Q: The target is CobU, a bifunctional adenosylcobalamin biosynthesis protein from Bacillaceae: MTWVNSYDELLASPVNTMNGTVIIYGIEAVIQSFMNDDDPRKSFYKWLDQWLNWEKETAQSKLVLIGVDVGKGVVPIEKEKRNYRDLVGWCYQDVVKEATRVDIIWYGLNQQLK

The starting antibody Fv, numbered sequentially along each chain, is: VH: EVQLVESGGGLVQPGKSLKLSCEASGFTSNNKSSHWVRQAPGRGLESVAYINYAGSVIKYADAVKGRFTVSRDNAKNLLFLQMNILKSEDTAMYYCARYGSYITYWGQGTMVTVSS VL: DIQMTQSPSSLPASLGDRVTINCQASQDIYYAVNWYQQKPGKAPKLLIYYANDRADGVPSRFSGSGSGRDSSFTISSLESEDIGSYYCQQSYSSLFTFGPGTKLEIK

The two are predicted to dock like this:
């Protein structure tokens, strides 16, 4: 089992020797790293697709993505923070569409959404 | 230098079988999905078969299901297409191709002609 | 299966023209569309992947755009070596499918 904390290290793509369960924590930090790209949502999808293909191509592999909900609370006044919040929302929709299971965690309680 | 070389094409009568091979060289990793794509003379491109690196996921176009079998030998960097019960509509240039979410590397193709 | 359609099927154009080819998928494929050029008697050559990423060594006059079901491919200024057939291809599913092709001819 491999644990990747995106706040410590951003993995651009799977490493050829990876197998088993890979947990990528902090996917909102991955999304943030694309904010200066011409099309950040596409950049994130390209990143996601590399991991999805790794899961399809590698026997007995499993990908787990963990991200925080940045959409809670008051809409930010600053345009860049508002754009980031919107981008994370869009990227999360793309992840949910590809996922076989989605859970939301609230105060330590699990709610399976998919 | 990355190369894909198809072989095994030729003239064959309907109902007969033919086995195509594709030898890969120059790749730094064998961890790639592989594809067979064909093109009938004067026609467009048509995917025939997909096989992942492990050989655990295999897909076929409807037109060839039950007649064609894709396989691979990763130790020898070989990809195969066993074509059984060949029909005239299987006449095409057959290409092997490699890489994950898009096809980046193509062979030069091998011609299969199915004719009486 | 994901069906890919492509228009126009034949495209006569003059040197220096801006040329656009359109492609439509039967379902949402996000950015998973690629564009190939094929010269007569040759294997297809990848030009554009992930909707708008240019493959290595492909001239900047070639570009792509789009997402979801609709995408397009553009040559900003047509050159004589650009004669050939052009195909869109979805890479969303394991078994790829191609558009029927666009034959580009220079008058």
């Amino acid at each position: 089992m491999t644990w990747v904390n995106s706040y410590d290290e951003l993995l651009a793509s799977p490493v050829n020797t990876m197998n088993g369960t890979v947990i990528i924590y902090g996917i909102e930090a991955v999304i943030q790293s694309f904010m200066n790209d011409d099309d950040p949502r596409k950049s994130f999808y390209k990143w996601l697709d590399q991991w999805l293909n790794w899961e399809k191509e590698t026997a007995q592999s499993k990908l787990v993505l963990i991200g925080v909900d940045v959409g809670k609370g008051v809409v930010p006044i600053e345009k860049e923070k508002r754009n980031y919040r919107d981008l994370v929302g869009w990227c999360y929709q793309d992840v949910v569409k590809e996922a076989t299971r989605v859970d939301i965690i609230w105060y330590g309680l699990n709610q399976q959404l998919k | 230098e990355v190369q894909l070389v198809e072989s095994g094409g030729g003239l064959v009568q309907p109902g007969k079988s033919l086995k195509l091979s594709c030898e890969a060289s120059g790749f730094t990793s064998n961890n790639k999905s592989s594809h067979w794509v064909r093109q009938a003379p004067g026609r467009g491109l048509e995917s025939v078969a997909y096989i992942n690196y492990a050989g655990s996921v295999i897909k076929y176009a409807d037109a060839v299901k039950g007649r064609f079998t894709v396989s691979r030998d990763n130790a020898k960097n070989l990809l195969f297409l066993q074509m059984n019960i060949l029909k005239s509509e299987d006449t095409a240039m057959y290409y092997c191709a490699r890489y994950g979410s898009y096809i980046t590397y193509w062979g030069q193709g091998t011609m299969v002609t199915v004719s009486s | 299966d994901i069906q890919m359609t492509q228009s126009p099927s034949s495209l006569p154009a003059s040197l220096g023209d801006r040329v656009t080819i359109n492609c439509q998928a039967s379902q949402d494929i996000y950015y998973a569309v690629n564009w190939y050029q094929q010269k007569p008697g040759k294997a297809p050559k990848l030009l554009i992947y992930y909707a708008n990423d240019r493959a290595d060594g492909v001239p900047s006059r070639f570009s792509g755009s789009g997402s979801g079901r609709d995408s397009s491919f553009t040559i900003s200024s047509l050159e004589s070596e650009d004669i050939g057939s052009y195909y869109c291809q979805q890479s969303y599913s394991s078994l790829f499918t191609f558009g029927p092709g666009t034959k580009l001819e220079i008058k």

A: All structures and binding outcomes here are predictions from modeled complexes, not measurements.

Q: Quick check on the first round, heavy-chain Ala54 to Asn: gain, loss or wash?

A: A predicted wash. This CDR-H2 alanine only grazes target Glu57, and asparagine finds no lasting partner.

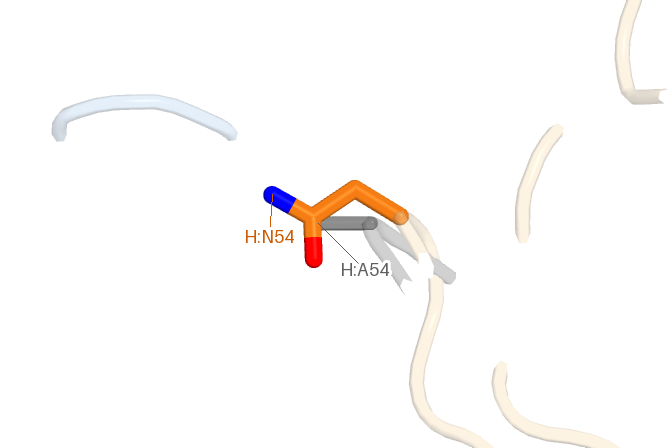
Heavy-chain Ala54 to Asn, old side chain gray and new orange, with no target residue (blue in other close-ups) near enough to draw. In every panel, a dashed line is a polar contact in that particular model; the discussion ignores those that don't recur across predictions.

Q: Would ordering light-chain Tyr30 to Phe give me a better binder?

A: A better one, by prediction, and it becomes the parent. The CDR-L1 ring loses its hydrogen bond to target Lys97 but still rests against Tyr45, Asp94 and Lys97, and adds Glu98. Packing seems to matter more than the hydroxyl.

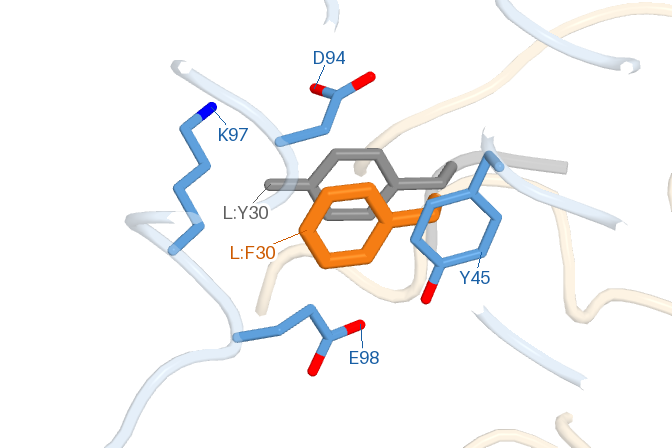
Light-chain Tyr30 to Phe, with target Tyr45, Asp94, Lys97 and Glu98.

Q: Is light-chain Asp53 to Thr a stronger or weaker candidate?

A: Far weaker, the model suggests. This CDR-L2 aspartate forms salt bridges with target Lys42 and Lys46. With neutral threonine the antibody cannot be placed reliably, so the charge probably matters.

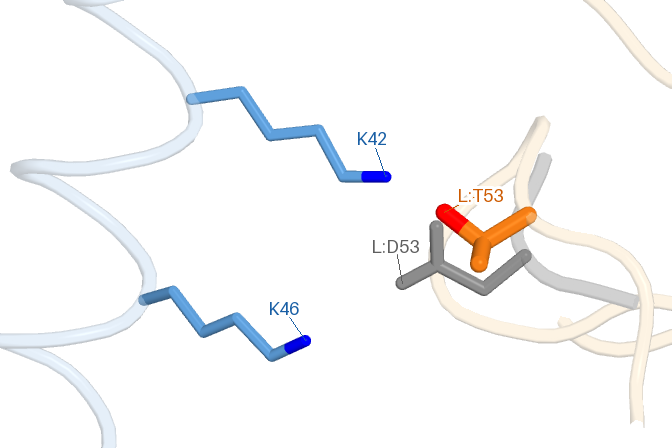
Light-chain Asp53 to Thr, overlaid on the earlier pose, with target Lys42 and Lys46.

Q: Are heavy-chain Tyr102 to Glu, light-chain Phe30 to Tyr and light-chain Tyr92 to Phe together predicted to bind more strongly?

A: No, more weakly. In CDR-H3, Glu102 hardly reaches target Lys46, where tyrosine packed and bonded to the backbone. Light-chain Tyr30 loses touch with target Glu98, while Phe92 in CDR-L3 stays against it without the hydrogen bond. The pose also shifts, and no single substitution can be blamed.

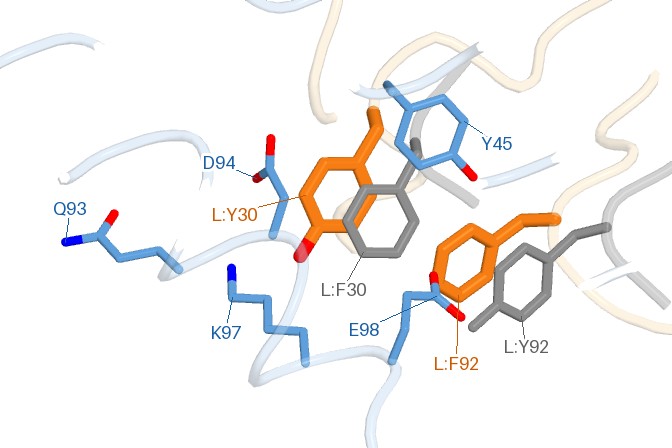
Light-chain Phe30 to Tyr and Tyr92 to Phe, with target Tyr45, Gln93, Asp94, Lys97 and Glu98.

Q: I'm curious whether light-chain Tyr50 to Phe holds the target more firmly than the parent does.

A: About as firmly, in the model. The CDR-L2 ring keeps its packing on target Lys42, Tyr45 and Lys46. It loses Asp49, but heavy-chain Tyr102 takes up a hydrogen bond there, perhaps compensating. The parent stays.

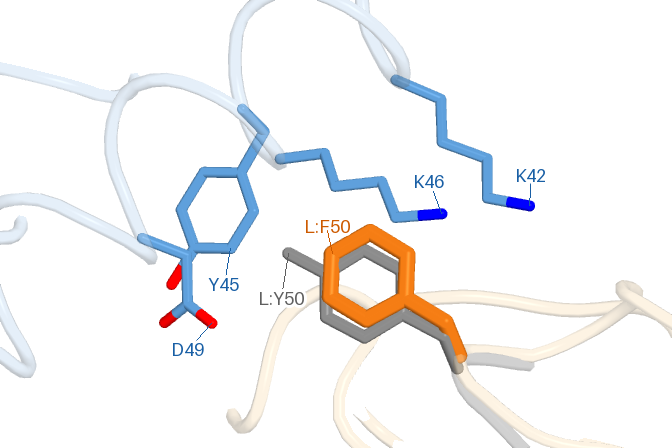
Light-chain Tyr50 to Phe, with target Lys42, Tyr45, Lys46 and Asp49.

Q: And light-chain Tyr50 to Thr: gain, loss or wash?

A: A predicted loss. Only the hydrogen bond to target Lys42's backbone survives. Since phenylalanine is tolerated, the ring's packing appears to be what counts.

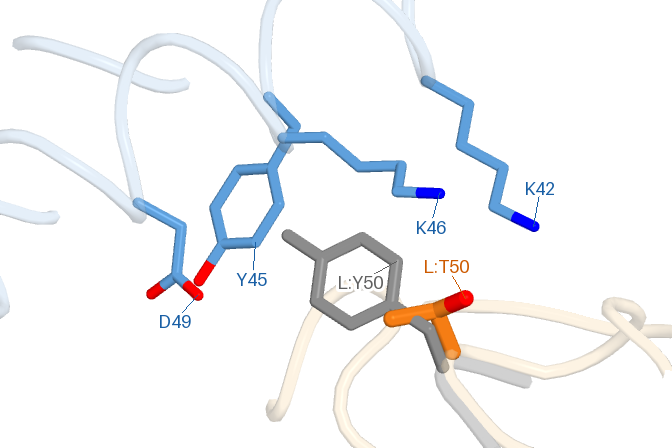
Light-chain Tyr50 to Thr, with target Lys42, Tyr45, Lys46 and Asp49.

Q: Would light-chain Asn52 to Trp give me a better binder?

A: No, an equivalent one is expected, so the parent stays. This CDR-L2 position trades a hydrogen bond to target Lys42 for packing against Asp39 and Lys42, apparently an even exchange.

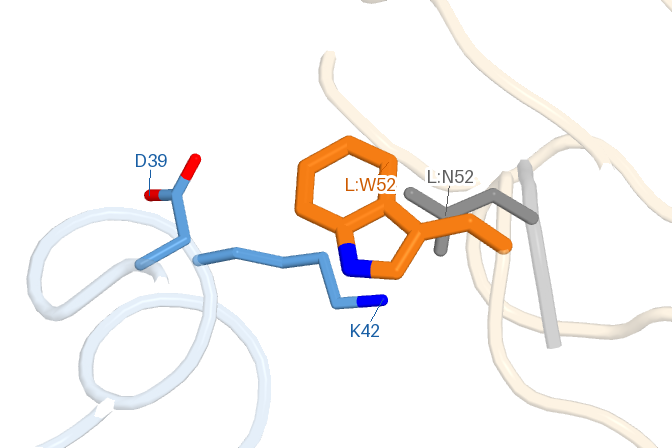
Light-chain Asn52 to Trp, with target Asp39 and Lys42.

Q: Is light-chain Asn52 to Leu stronger or weaker?

A: Much weaker, by prediction, with no dependable placement. Leucine can offer target Lys42 neither asparagine's hydrogen bond nor tryptophan's aromatic face, which may be why. Bulk alone cannot explain it, since tryptophan fits.

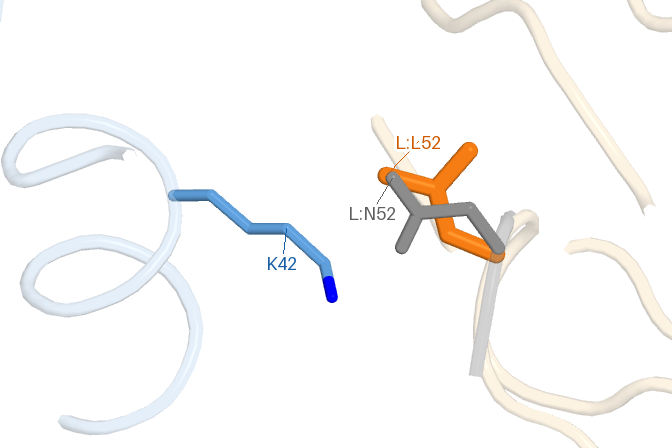
Light-chain Asn52 to Leu, with target Lys42.

Q: Is heavy-chain Tyr102 to Phe predicted to bind more strongly?

A: Yes, and it becomes the parent. The ring gives up its hydrogen bond to target Lys46's backbone and now lies across Lys46, Asp49 and Gln50, whose side-chain carbons plausibly suit a nonpolar ring. Heavy-chain Asn52 and Tyr53 also regain hydrogen bonds, to target Lys56 and Glu57 respectively.

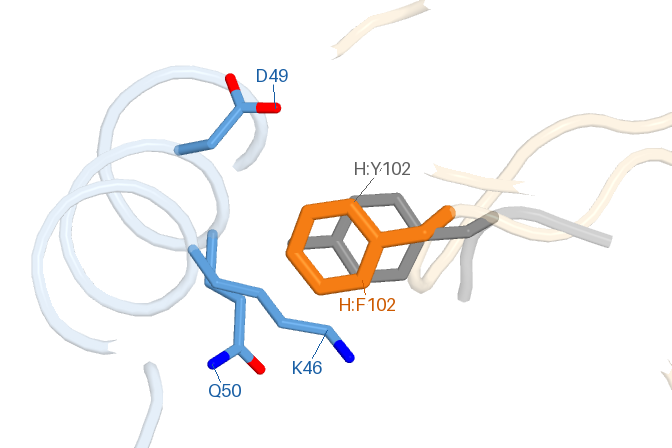
Heavy-chain Tyr102 to Phe, with target Lys46, Asp49 and Gln50.

Q: Does light-chain Ala32 to Leu hold the target more firmly?

A: More firmly, in the model, so it is carried forward. This CDR-L1 alanine makes no consistent contact, whereas leucine reaches target Tyr45 and Asp49, probably filling a gap. Heavy-chain Phe102 loses Asp49, and heavy-chain Ser33 replaces Tyr50 in bonding to target Glu57.

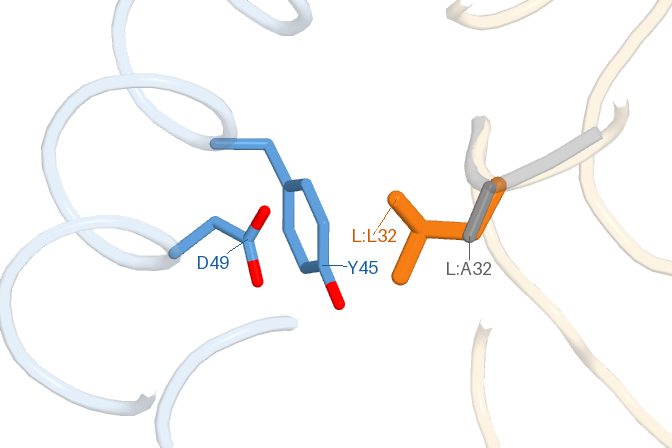
Light-chain Ala32 to Leu, with target Tyr45 and Asp49.

Q: Light-chain Tyr31 to Trp: gain, loss or wash?

A: A predicted loss. The larger CDR-L1 ring adds target Arg41 to Lys42 and Tyr45. However, heavy-chain Phe102 loses target Lys46 and Gln50, and light-chain Phe30 loses Glu98, which may outweigh the addition.

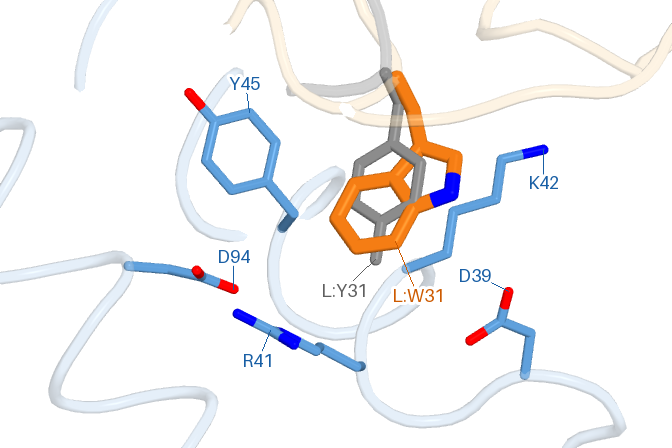
Light-chain Tyr31 to Trp, with target Asp39, Arg41, Lys42, Tyr45 and Asp94.

Q: Would ordering heavy-chain Tyr50 to His give me a better binder?

A: No, a worse one is expected. This CDR-H2 tyrosine only brushes target Lys56 and Glu57, and histidine makes no lasting contact. Heavy-chain Ser33, Asn52 and Tyr53 lose their hydrogen bonds to that stretch, so tyrosine may support its neighbors.

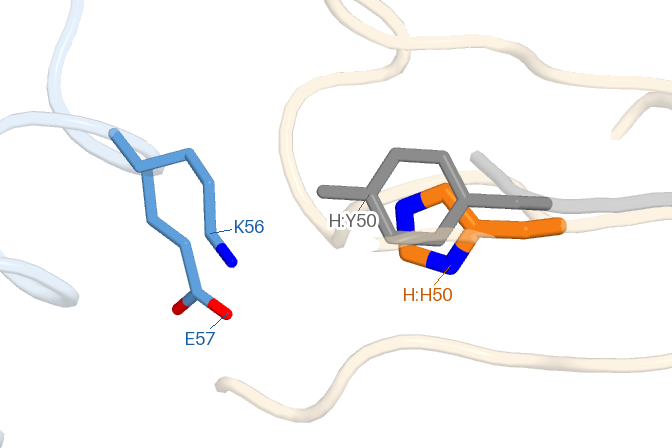
Heavy-chain Tyr50 to His, with target Lys56 and Glu57.

Q: Is light-chain Tyr92 to Lys stronger or weaker?

A: Weaker, the model suggests. Lysine replaces tyrosine's packing and hydrogen bond at target Glu98 with a salt bridge, and adds a backbone hydrogen bond with Lys56. The cost may lie elsewhere: heavy-chain Ser33 and Asn52 and light-chain Tyr50 lose hydrogen bonds to the target.

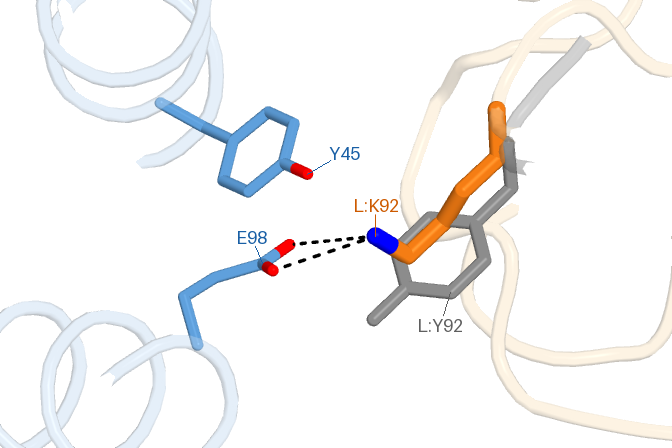
Light-chain Tyr92 to Lys, with target Tyr45 and Glu98.

Q: Is heavy-chain Ala54 to Lys predicted to bind more strongly?

A: No, far more weakly. Alanine sits lightly against target Glu57 and Ala59, while lysine finds no partner. The surrounding hydrogen bonds rearrange, with heavy-chain Ser33 and Tyr53 losing theirs. Since asparagine was tolerated earlier, length or charge may be responsible, though the contacts don't explain so large a drop.

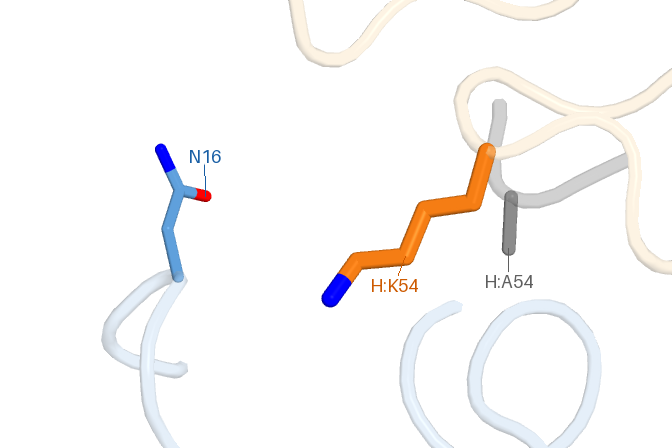
Heavy-chain Ala54 to Lys, with target Asn16.

Q: Does heavy-chain Lys32 to Tyr hold the target more firmly?

A: Less firmly, by prediction. This CDR-H1 lysine just reaches target Glu57, and tyrosine makes no sustained contact. Hydrogen bonds reshuffle in both chains, and attraction to the glutamate may be missed.

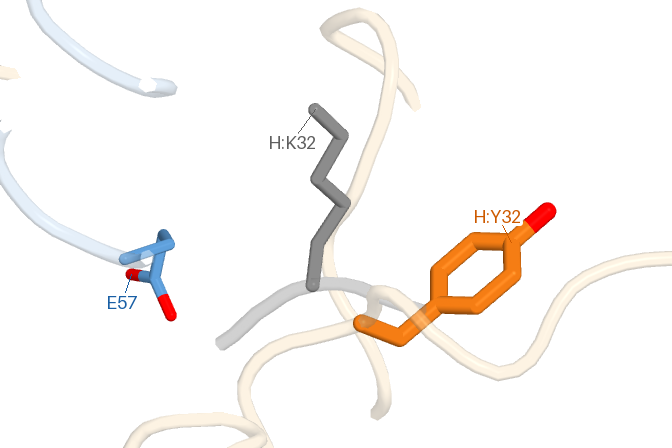
Heavy-chain Lys32 to Tyr, with target Glu57.

Q: Light-chain Tyr31 to Trp, Tyr92 to Lys and Ser94 to Asp together: gain, loss or wash?

A: A predicted gain, and all three enter the parent. Trp31 again adds target Arg41, and Lys92 pairs with Glu98. In CDR-L3, Asp94 forms a salt bridge with target Lys56, where serine had no regular partner. Heavy-chain Ala54 and Phe102 also gain packing. The first two substitutions each lost alone, so light-chain Asp94 may tip the balance, but it is never tried separately and the credit belongs to the combination.

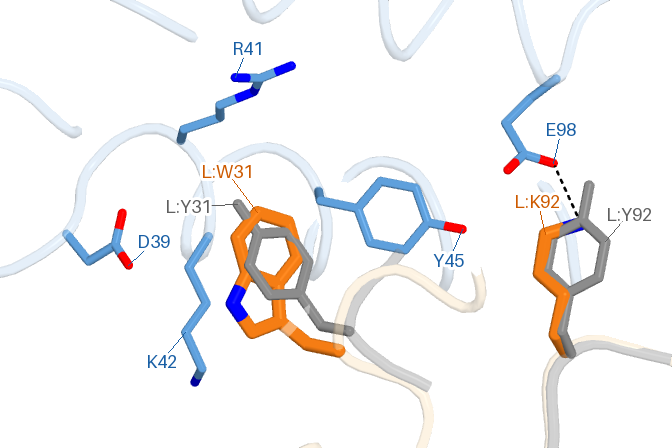
Light-chain Tyr31 to Trp and Tyr92 to Lys, with target Asp39, Arg41, Lys42, Tyr45 and Glu98.

Q: Would light-chain Trp31 to Glu give me a better binder?

A: No, a much worse one is expected. Tryptophan covers target Arg41, Lys42 and Tyr45, and with glutamate no trustworthy complex emerges. Despite the positive charges nearby, this position seems to need a ring.

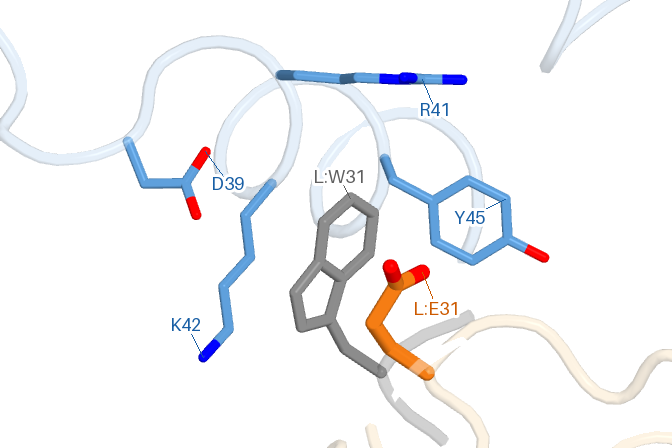
Light-chain Trp31 to Glu, with target Asp39, Arg41, Lys42 and Tyr45.

Q: Which design is best overall?

A: The one with heavy-chain Phe102 and light-chain Phe30, Trp31, Leu32, Lys92 and Asp94. It is predicted to bind far better than the start, with a confidently modeled interface: VH: EVQLVESGGGLVQPGKSLKLSCEASGFTSNNKSSHWVRQAPGRGLESVAYINYAGSVIKYADAVKGRFTVSRDNAKNLLFLQMNILKSEDTAMYYCARYGSFITYWGQGTMVTVSS VL: DIQMTQSPSSLPASLGDRVTINCQASQDIFWLVNWYQQKPGKAPKLLIYYANDRADGVPSRFSGSGSGRDSSFTISSLESEDIGSYYCQQSKSDLFTFGPGTKLEIK

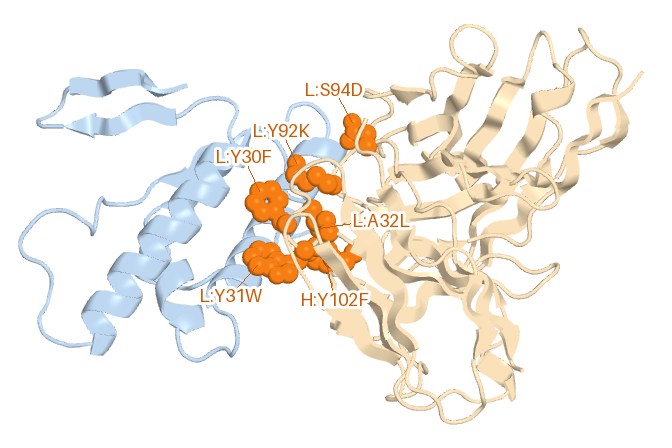
The final complex, target pale blue and binder pale orange, with side chains that differ from the start as orange spheres.

Q: What does this target want from a binder?

A: The predictions favor broad packing on its helical face around Tyr45: rings at light-chain 30, 31 and 50 and heavy-chain 102, plus leucine at light-chain 32. Phenylalanine beats tyrosine at light-chain 30 and heavy-chain 102, and matches it at light-chain 50.

They also favor complementary charges around that packing. Light-chain Asp28 meets target Lys97, and light-chain Asp53 meets Lys46. Light-chain Lys92 and Asp94 meet target Glu98 and Lys56, though they are favored only as a set with Trp31. Heavy-chain Ser33, Tyr50, Asn52, Tyr53 and Ala54 hydrogen-bond to target Lys56 or Glu57, an arrangement that appears easily disturbed.

The predictions argue against removing the rings at light-chain 31 or 50, neutralizing light-chain Asp53, or placing leucine at light-chain 52. In the heavy chain, they disfavor tyrosine at 32, histidine at 50 and lysine at 54.